User: The target is the bacterial copper chaperone CopZ: MAVATIEVQGMTCQGCVKSVTKALQAVDGVTSTDVSLEKNQATVTYEEGKTTVSDLKLAIEDAGYDVA
My starting antibody Fv is: VH: QVQLLESGGKLVKPGGSLRLSCAASGFTIIDYYMIWIRQAPGKGLEWISYIRRKSGKKIYADSLMGRFTISRDNAKNSLYLQMNSLRTEDTAVYYCARHNRIINLKGPSGPYGMHWGQGTLVTVSS VL: DIVMTQSPLSLPVTPGEPASISCRSSQSLQDEDGINFLEWYLQKPGQSPQLLIYLASKRASGVPDRFSGSGSGTDFTLKISRVEAEDAGVYYCMQFNSRSLTFGGGTKVEIK

The two are predicted to dock like this:
């Protein structure tokens, strides 16, 4: 298991938090997510060998949010 | 069965406009990166634009910025390329493609990479 | 934009002999987990391109094991261990990220 902390721009409400959470949870190999509106970040626990940080960032961007 | 069918390629005079269509079947285009790529006669592959899956954000190659517009119609499951102010150097076969990027690193999570249509020929000539 | 440079431009090969094609990127294609986002495509005469290799080294479904990809970061290689007549065509490397999609210039493999 590995942990990635990804800065997420453009989250303004809990609806945004739910959208980012849903997008990350749909990635095969993600085991937990913690999306913080206050910190503008997503902390993702994932299985190395199933996914990668690049795909986690892409999933957030696919949901409509920029990644720093 | 995944299929991409481009249409609308024809002979057009310089300065003209043309709209290309790509009908997709066997998958839902909102779930994929949908892409236009062209190939001038005897030349290499040149990416034009793609639409990001879900959000639909449009990304363009720098060299073509401002003359071409990508769009999709999710209800018709179709991708489009509007080409304006056409030049002779725009003569090419235009391909529609999809890309399935989110991956399972232990093996494919469905067909990874690009699946290509057959192409449609656009000729820009006086 | 990421520039993809292939060599050689043309590669005549005797059937049964190996072939090697190089692709170099202007920026690293490797991510924080060491995964390299590089694909190889073959365009046979009169056909659309078809995927051979993804993630630098993984063969697509139905691709013979005489094709292998290797490399990391900015330097990548496609090898054909024993070229067959059906391998003739133009080979392209490609990168795809959140901002662009870029092809190499192509390598034409000809059967002598």
């Amino acid at each position: 298991m590995a942990v990635a902390t990804i800065e997420v721009q453009g989250m303004t409400c809990q609806g945004c938090v739910k959208s980012v959470t849903k997008a990350l949870q749909a990635v095969d190999g993600v085991t937990s997510t913690d999306v913080s509106l206050e910190k503008n970040q997503a902390t993702v626990t994932y299985e190395e060998g199933k996914t990668t940080v690049s795909d986690l960032k892409l999933a957030i961007e696919d949901a409509g949010y920029d990644v720093a | 069965q995944v299929q991409l069918l481009e249409s609308g390629g024809k002979l057009v005079k310089p300065g003209g406009s043309l709209r290309l269509s790509c009908a997709a079947s066997g998958f839902t285009i909102i779930d994929y990166y949908m892409i236009w790529i062209r190939q001038a006669p005897g030349k290499g592959l040149e990416w034009i634009s793609y639409i990001r899956r879900k959000s639909g954000k449009k990304i363009y190659a720098d060299s073509l910025m401002g003359r071409f517009t990508i769009s999709r119609d999710n209800a018709k499951n179709s991708l489009y390329l509007q080409m304006n102010s056409l030049r002779t150097e725009d003569t090419a076969v235009y391909y529609c493609a999809r890309h399935n990027r989110i991956i399972n690193l232990k093996g494919p999570s469905g067909p990874y990479g690009m699946h290509w249509g057959q192409g449609t020929l656009v000729t820009v000539s006086s | 934009d990421i520039v993809m440079t292939q060599s050689p431009l043309s590669l005549p090969v005797t059937p049964g002999e190996p072939a090697s094609i190089s692709c170099r990127s202007s920026q690293s294609l490797q991510d924080e987990d060491g995964i390299n986002f590089l694909e190889w495509y073959l365009q046979k005469p009169g056909q659309s391109p078809q995927l051979l290799i993804y993630l630098a080294s993984k063969r697509a479904s139905g691709v013979p094991d005489r094709f292998s990809g290797s490399g990391s970061g900015t330097d990548f290689t496609l090898k054909i261990s024993r070229v067959e007549a059906e391998d003739a065509g133009v080979y392209y490397c490609m990168q795809f990220n959140s901002r662009s999609l870029t092809f190499g210039g192509g390598t034409k493999v000809e059967i002598k």
How does it sit?

Advisor: Everything here is computed, with outcomes judged from modelled interfaces rather than measured. Residues are numbered sequentially along each chain; HC and LC mark the antibody's heavy and light chains.

The Fv straddles the target helix around S54 to D62. HC R52, R53 and R101 form salt bridges with target E61, D62 and D55, respectively, while HC Y33 and I102 rest against target L58. At the helix's start, LC D31 and D33 hydrogen-bond to target residues from Y46 to S54, and LC E32 pairs with target K57.

User: What happens with HC K106S and G110D?

Advisor: Predicted affinity rises sharply, and this variant becomes the parent sequence. HC K106 only grazes target G49 and K50, and neither new residue makes steady contact. Elsewhere, HC R52 gains a salt bridge to target D66, HC K54 reaches target D62, and HC Y33 switches its hydrogen bond from D62 to E61. HC S55 loses its backbone bond to D62. Any benefit from the substitutions appears indirect.

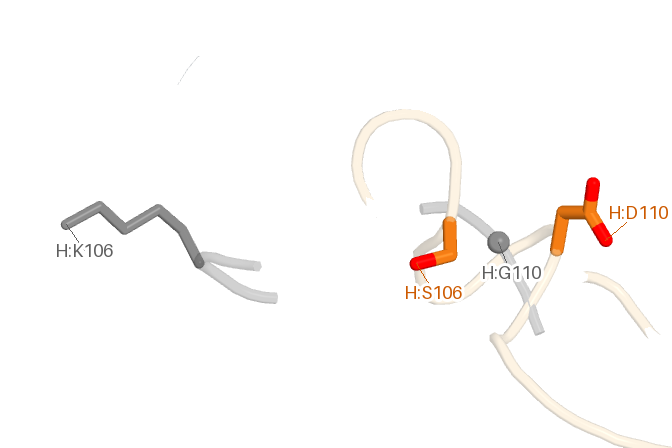
HC K106S and G110D, with old side chains gray and new ones orange; target residues, blue in other close-ups, are too distant to appear. In every panel, a dashed line is a polar contact in that particular model; some don't hold up in repeat predictions, and the text doesn't count them.

User: And LC D31Y with F37T?

Advisor: Predicted affinity falls steeply, and no reliable pose emerges. In the parent sequence, LC D31 brushes target V53 and S54, and LC F37 lies against S54. Crowding by tyrosine or loss of the phenyl ring could be responsible.

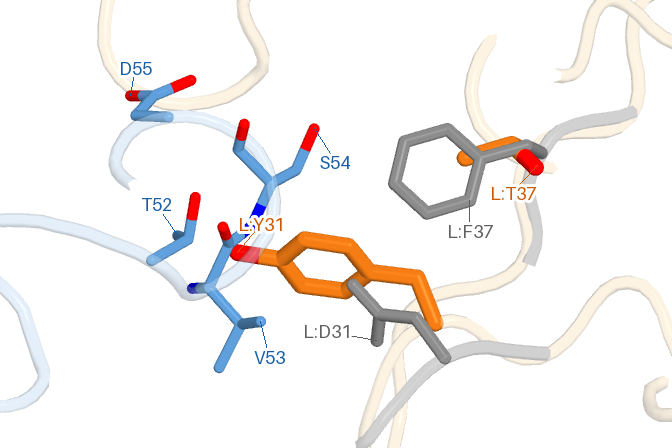
LC D31Y and F37T, overlaid on the parent pose near target T52 to D55.

User: What about LC D33T and I35T?

Advisor: There is a large fall in predicted affinity, with no trustworthy placement. LC D33 normally hydrogen-bonds to target Y46 and the V53 backbone, while LC I35 covers target T52. Threonines probably replace neither the carboxylate nor the nonpolar surface well.

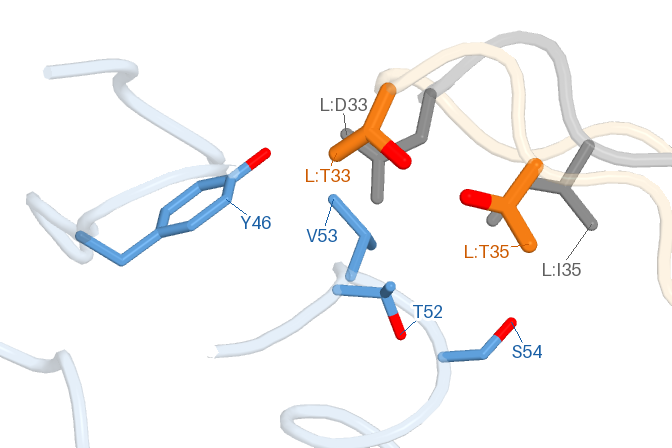
LC D33T and I35T beside target Y46, T52, V53 and S54.

User: How do HC Y33I and I102R fare?

Advisor: Predicted affinity rises, so both carry forward. HC I33 gives up tyrosine's contacts with target L58 and E61, but HC R102 settles against L58, which isoleucine only skims. HC R53 also reaches L58, and HC S55 bonds to the E61 backbone. The tyrosine looks dispensable, though neither substitution can be credited alone.

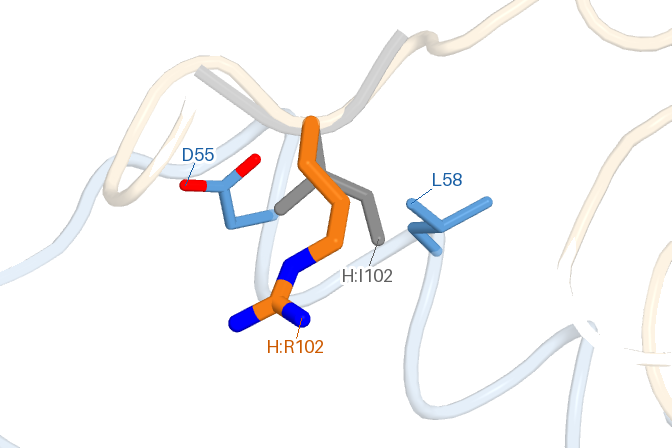
HC I102R next to target D55 and L58.

User: Next, HC K54Y and K57R?

Advisor: These make predicted affinity fall. HC Y54 still touches target D62, and HC R57 keeps the salt bridge to target D66. The visible losses lie elsewhere: HC S55's bond to the target E61 backbone and HC N104's contact with target K50. The local contacts leave the result unexplained.

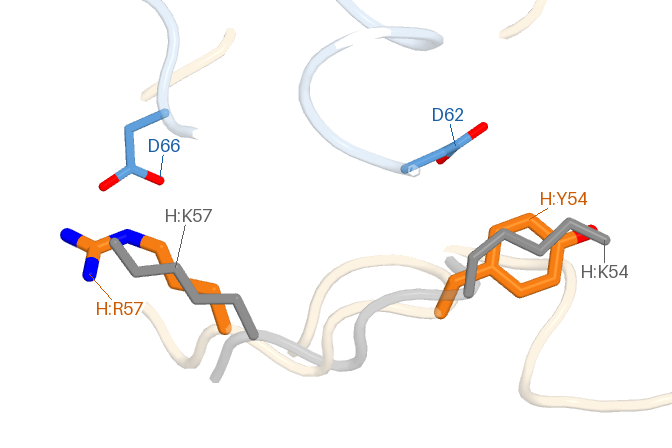
HC K57R and K54Y with target D62 and D66.

User: Suppose HC K57Q comes with LC D33G?

Advisor: Predicted affinity falls a long way. Neutral HC Q57 loses the salt bridge to target D66, and LC G33 has no side chain to bond with target Y46 or V53. LC R99 picks up D66, but that apparently cannot offset polar losses at both ends of the site.

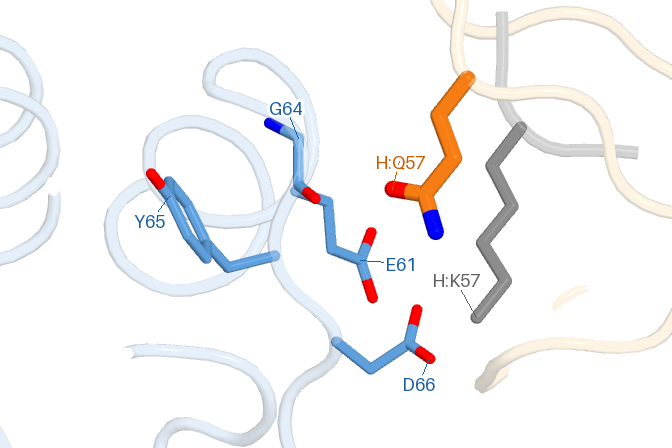
HC K57Q near target E61, G64, Y65 and D66.

User: What do HC R102S and LC S98R do?

Advisor: They bring a rise in predicted affinity and give the new parent sequence. LC S98 hardly reaches target E61, whereas arginine forms a salt bridge with it, lies along target K57 and hydrogen-bonds to target S54's side chain and backbone. HC S102 retains little contact with target L58, so arginine's long reach along the helix is the likelier source of the gain.

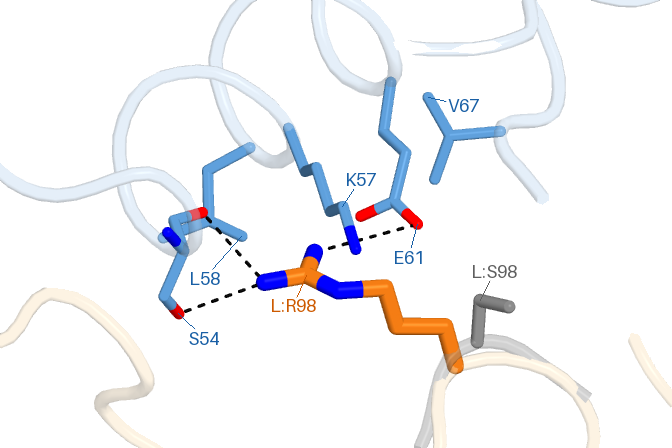
LC S98R among target S54, K57, L58, E61 and V67.

User: And HC R53K with LC D33N?

Advisor: Predicted affinity falls heavily, and the pose changes. HC K53 leaves target L58 and D62 for D66, while LC N33 leaves target Y46 and V53 for G15 and S19. Although both substitutions look conservative, the original pose may depend on arginine's shape, aspartate's charge, or both.

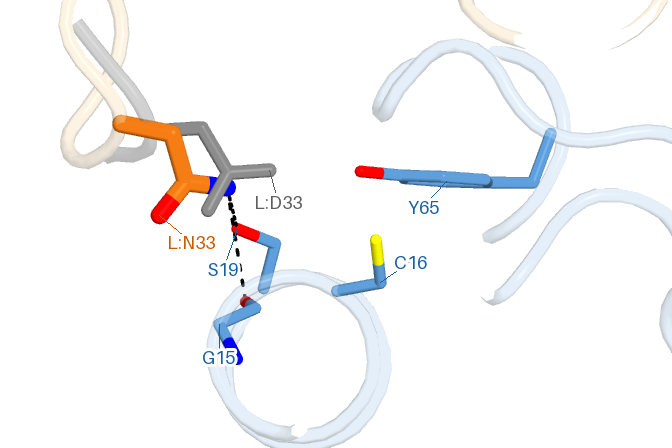
LC D33N near target G15, C16, S19 and Y65, with the old binder overlaid on the new pose.

User: How about HC R52H and LC R98N?

Advisor: The result is a fall in predicted affinity. HC H52 hydrogen-bonds to target D62 but loses the salt bridges to target E61 and D66. LC N98 touches target V67 instead of bonding to S54 and E61. Shorter, largely neutral residues seem a poor match for this acidic patch.

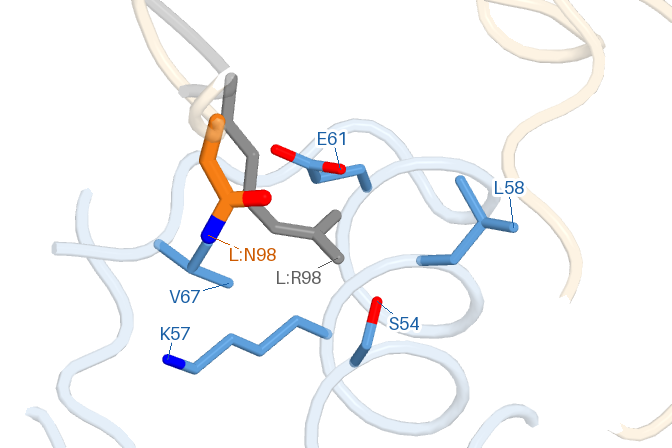
LC R98N with target S54, K57, E61 and V67.

User: What if HC R53K is paired with HC I103L?

Advisor: Predicted affinity falls sharply. HC K53 keeps the salt bridge to target D62 but loses target L58, and HC L103 preserves the backbone bond to target D55. Charge alone may be insufficient at HC 53, where arginine also covers the leucine, although I103L could contribute.

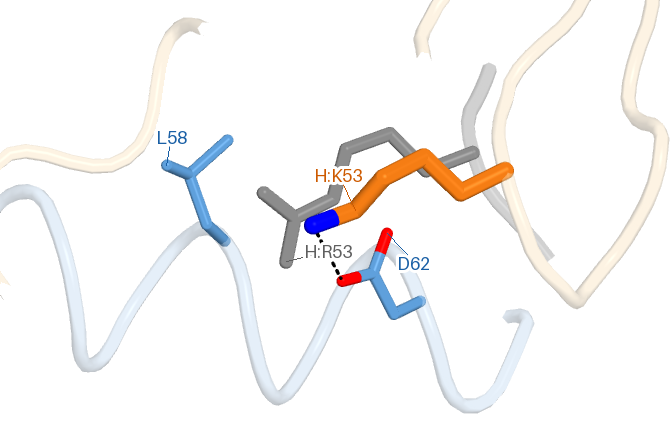
HC R53K beside target L58 and D62.

User: Then HC S102T and LC R98S?

Advisor: Here predicted affinity falls. HC T102, like serine, only grazes target D55 and L58. Restoring LC S98 removes the bonds to target S54 and E61, which supports the idea that LC R98 matters.

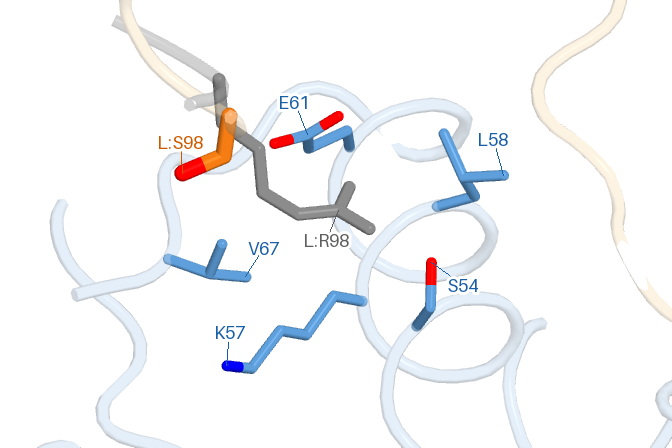
LC R98S near target S54, K57, L58 and E61.

User: What follows from HC K54N and N104R?

Advisor: Predicted affinity holds about level, and the parent sequence stays. HC N54 adds a hydrogen bond to the target D62 backbone. HC R104 reaches target V27 and keeps the backbone bond to target D55, but gives up asparagine's other hydrogen bonds to target K50, T51 and D55. Gains and losses may cancel.

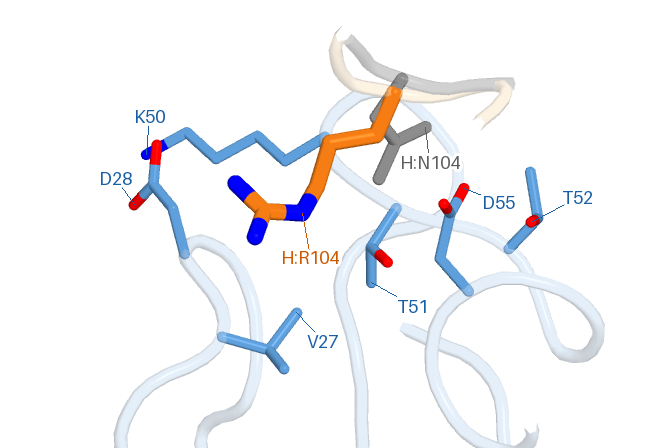
HC N104R among target V27, K50, T51 and D55.

User: And HC K54R with S102H?

Advisor: With that pair, predicted affinity falls. HC R54 touches target D62 as lysine does. HC H102 and LC R98 now meet target L58, while HC R53 loses it. Displacing R53 might cost more than the new contacts return, but that is uncertain.

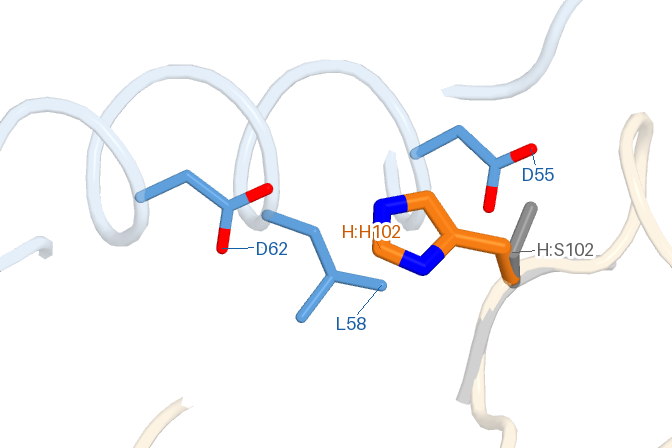
HC S102H beside target D55, L58 and D62.

User: What about combining HC R52H and I103L?

Advisor: Predicted affinity falls. HC H52 stays against target E61 without a salt bridge to it or to D66. HC L103 keeps its bond to target D55 and adds contact with target T52. The missing charge pairs are the plausible cause. This fall is smaller than with R53K plus I103L, suggesting HC 53 is the more sensitive position.

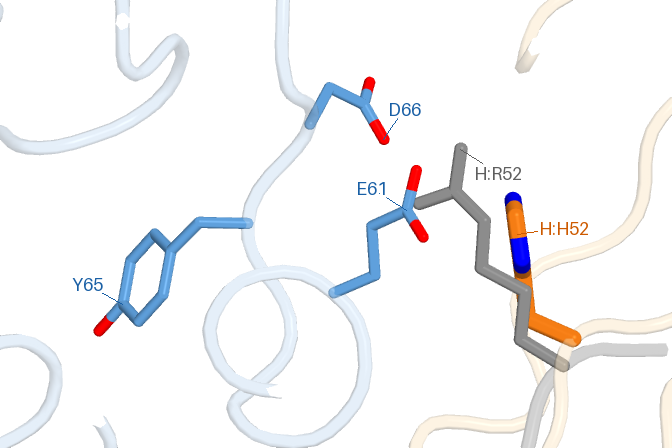
HC R52H facing target E61, Y65 and D66.

User: How do HC R101Y and LC E32Q compare?

Advisor: Predicted affinity barely moves, so neither is kept. HC Y101 holds on to target L58 but drops the hydrogen bond to target S54. LC Q32 trades the salt bridge with target K57 for a bond to the target V3 backbone and contact with A4. Neither original charge appears essential.

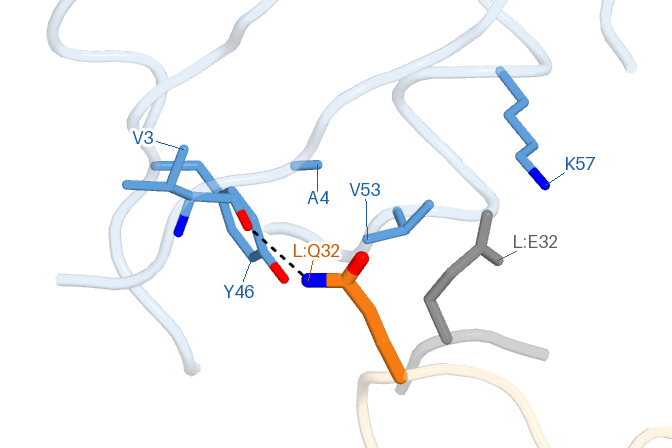
LC E32Q near target V3, A4, V53 and K57.

User: And LC D33I with R98Y?

Advisor: A steep fall in predicted affinity follows. LC I33 touches target T52 but cannot hydrogen-bond to Y46 or V53 through its side chain. LC Y98 lies on target L58 and E61 without arginine's salt bridge or bonds to S54. Nonpolar contact seems a poor replacement for these polar links.

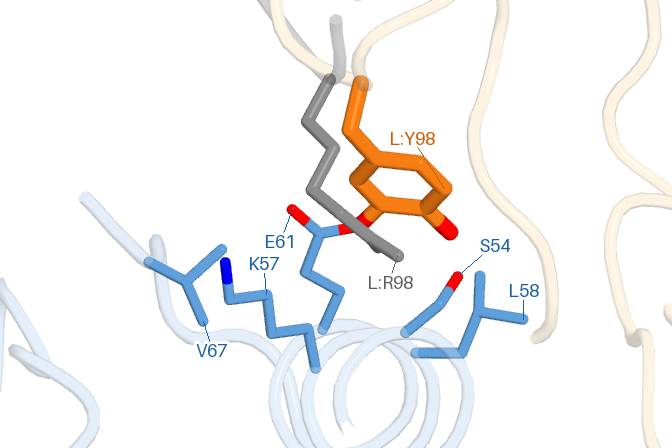
LC R98Y among target S54, K57, L58 and E61.

User: What of HC S55K and LC F37D?

Advisor: Predicted affinity is essentially unchanged, and the parent sequence stands. HC K55 loses serine's bond to the target E61 backbone, keeps the backbone bond to D62, and stretches over target D62 to G64. LC D37 loses contact with target S54, so the phenyl ring is either dispensable or compensated for.

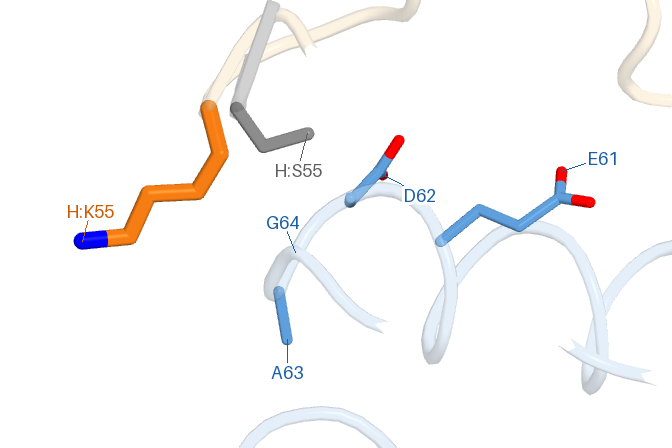
HC S55K alongside target E61, D62, A63 and G64.

User: What happens with HC K54E and I103A?

Advisor: Predicted affinity falls substantially. HC E54 draws back from target D62, plausibly through charge repulsion, and HC A103 loses the backbone bond to target D55. HC R52, R53 and S55 also lose contacts with target D66, L58 and E61, respectively. Either substitution could be loosening the fit.

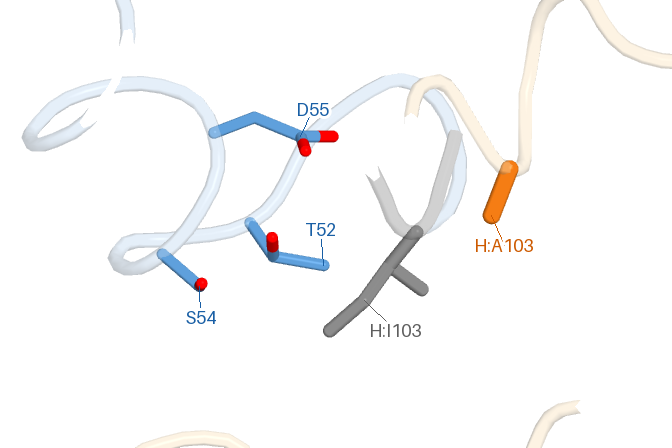
HC I103A near target T52, S54 and D55.

User: Which design comes out best, and what does CopZ want?

Advisor: The best carries HC Y33I, I102S, K106S and G110D with LC S98R. Its modelled interface is confident, and its predicted affinity is far above the start's: VH: QVQLLESGGKLVKPGGSLRLSCAASGFTIIDYIMIWIRQAPGKGLEWISYIRRKSGKKIYADSLMGRFTISRDNAKNSLYLQMNSLRTEDTAVYYCARHNRSINLSGPSDPYGMHWGQGTLVTVSS VL: DIVMTQSPLSLPVTPGEPASISCRSSQSLQDEDGINFLEWYLQKPGQSPQLLIYLASKRASGVPDRFSGSGSGTDFTLKISRVEAEDAGVYYCMQFNRRSLTFGGGTKVEIK

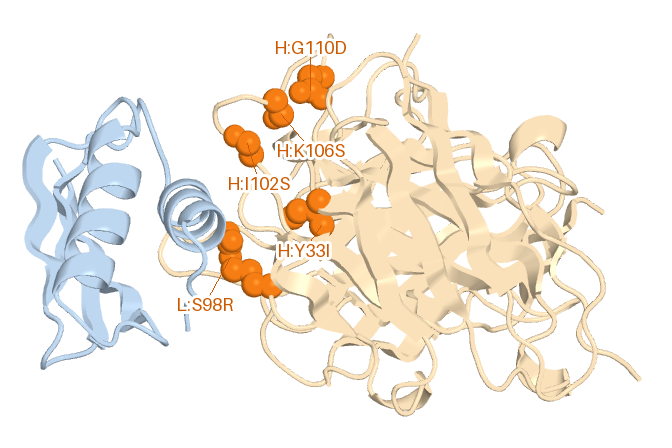
The final complex, with CopZ pale blue, the Fv pale orange and side chains that differ from the start as orange spheres.

The predictions favor long, positive side chains facing the target's acidic patch: HC R52 for E61 and D66, HC R53 for D62 and neighboring L58, HC K57 for D66, and LC R98 linking E61 with S54. At the helix's start, they favor LC D33 bonding to target Y46 and V53, and HC I103 and N104 holding target D55. HC 55, 101 and 104 and LC 32 appear to have some latitude.

Since substitutions come in pairs, individual roles remain inferences. Even so, the predictions argue against replacing LC D33, swapping HC R53 for lysine, shortening or neutralizing HC R52 or LC R98, and placing an acid at HC 54 beside target D62.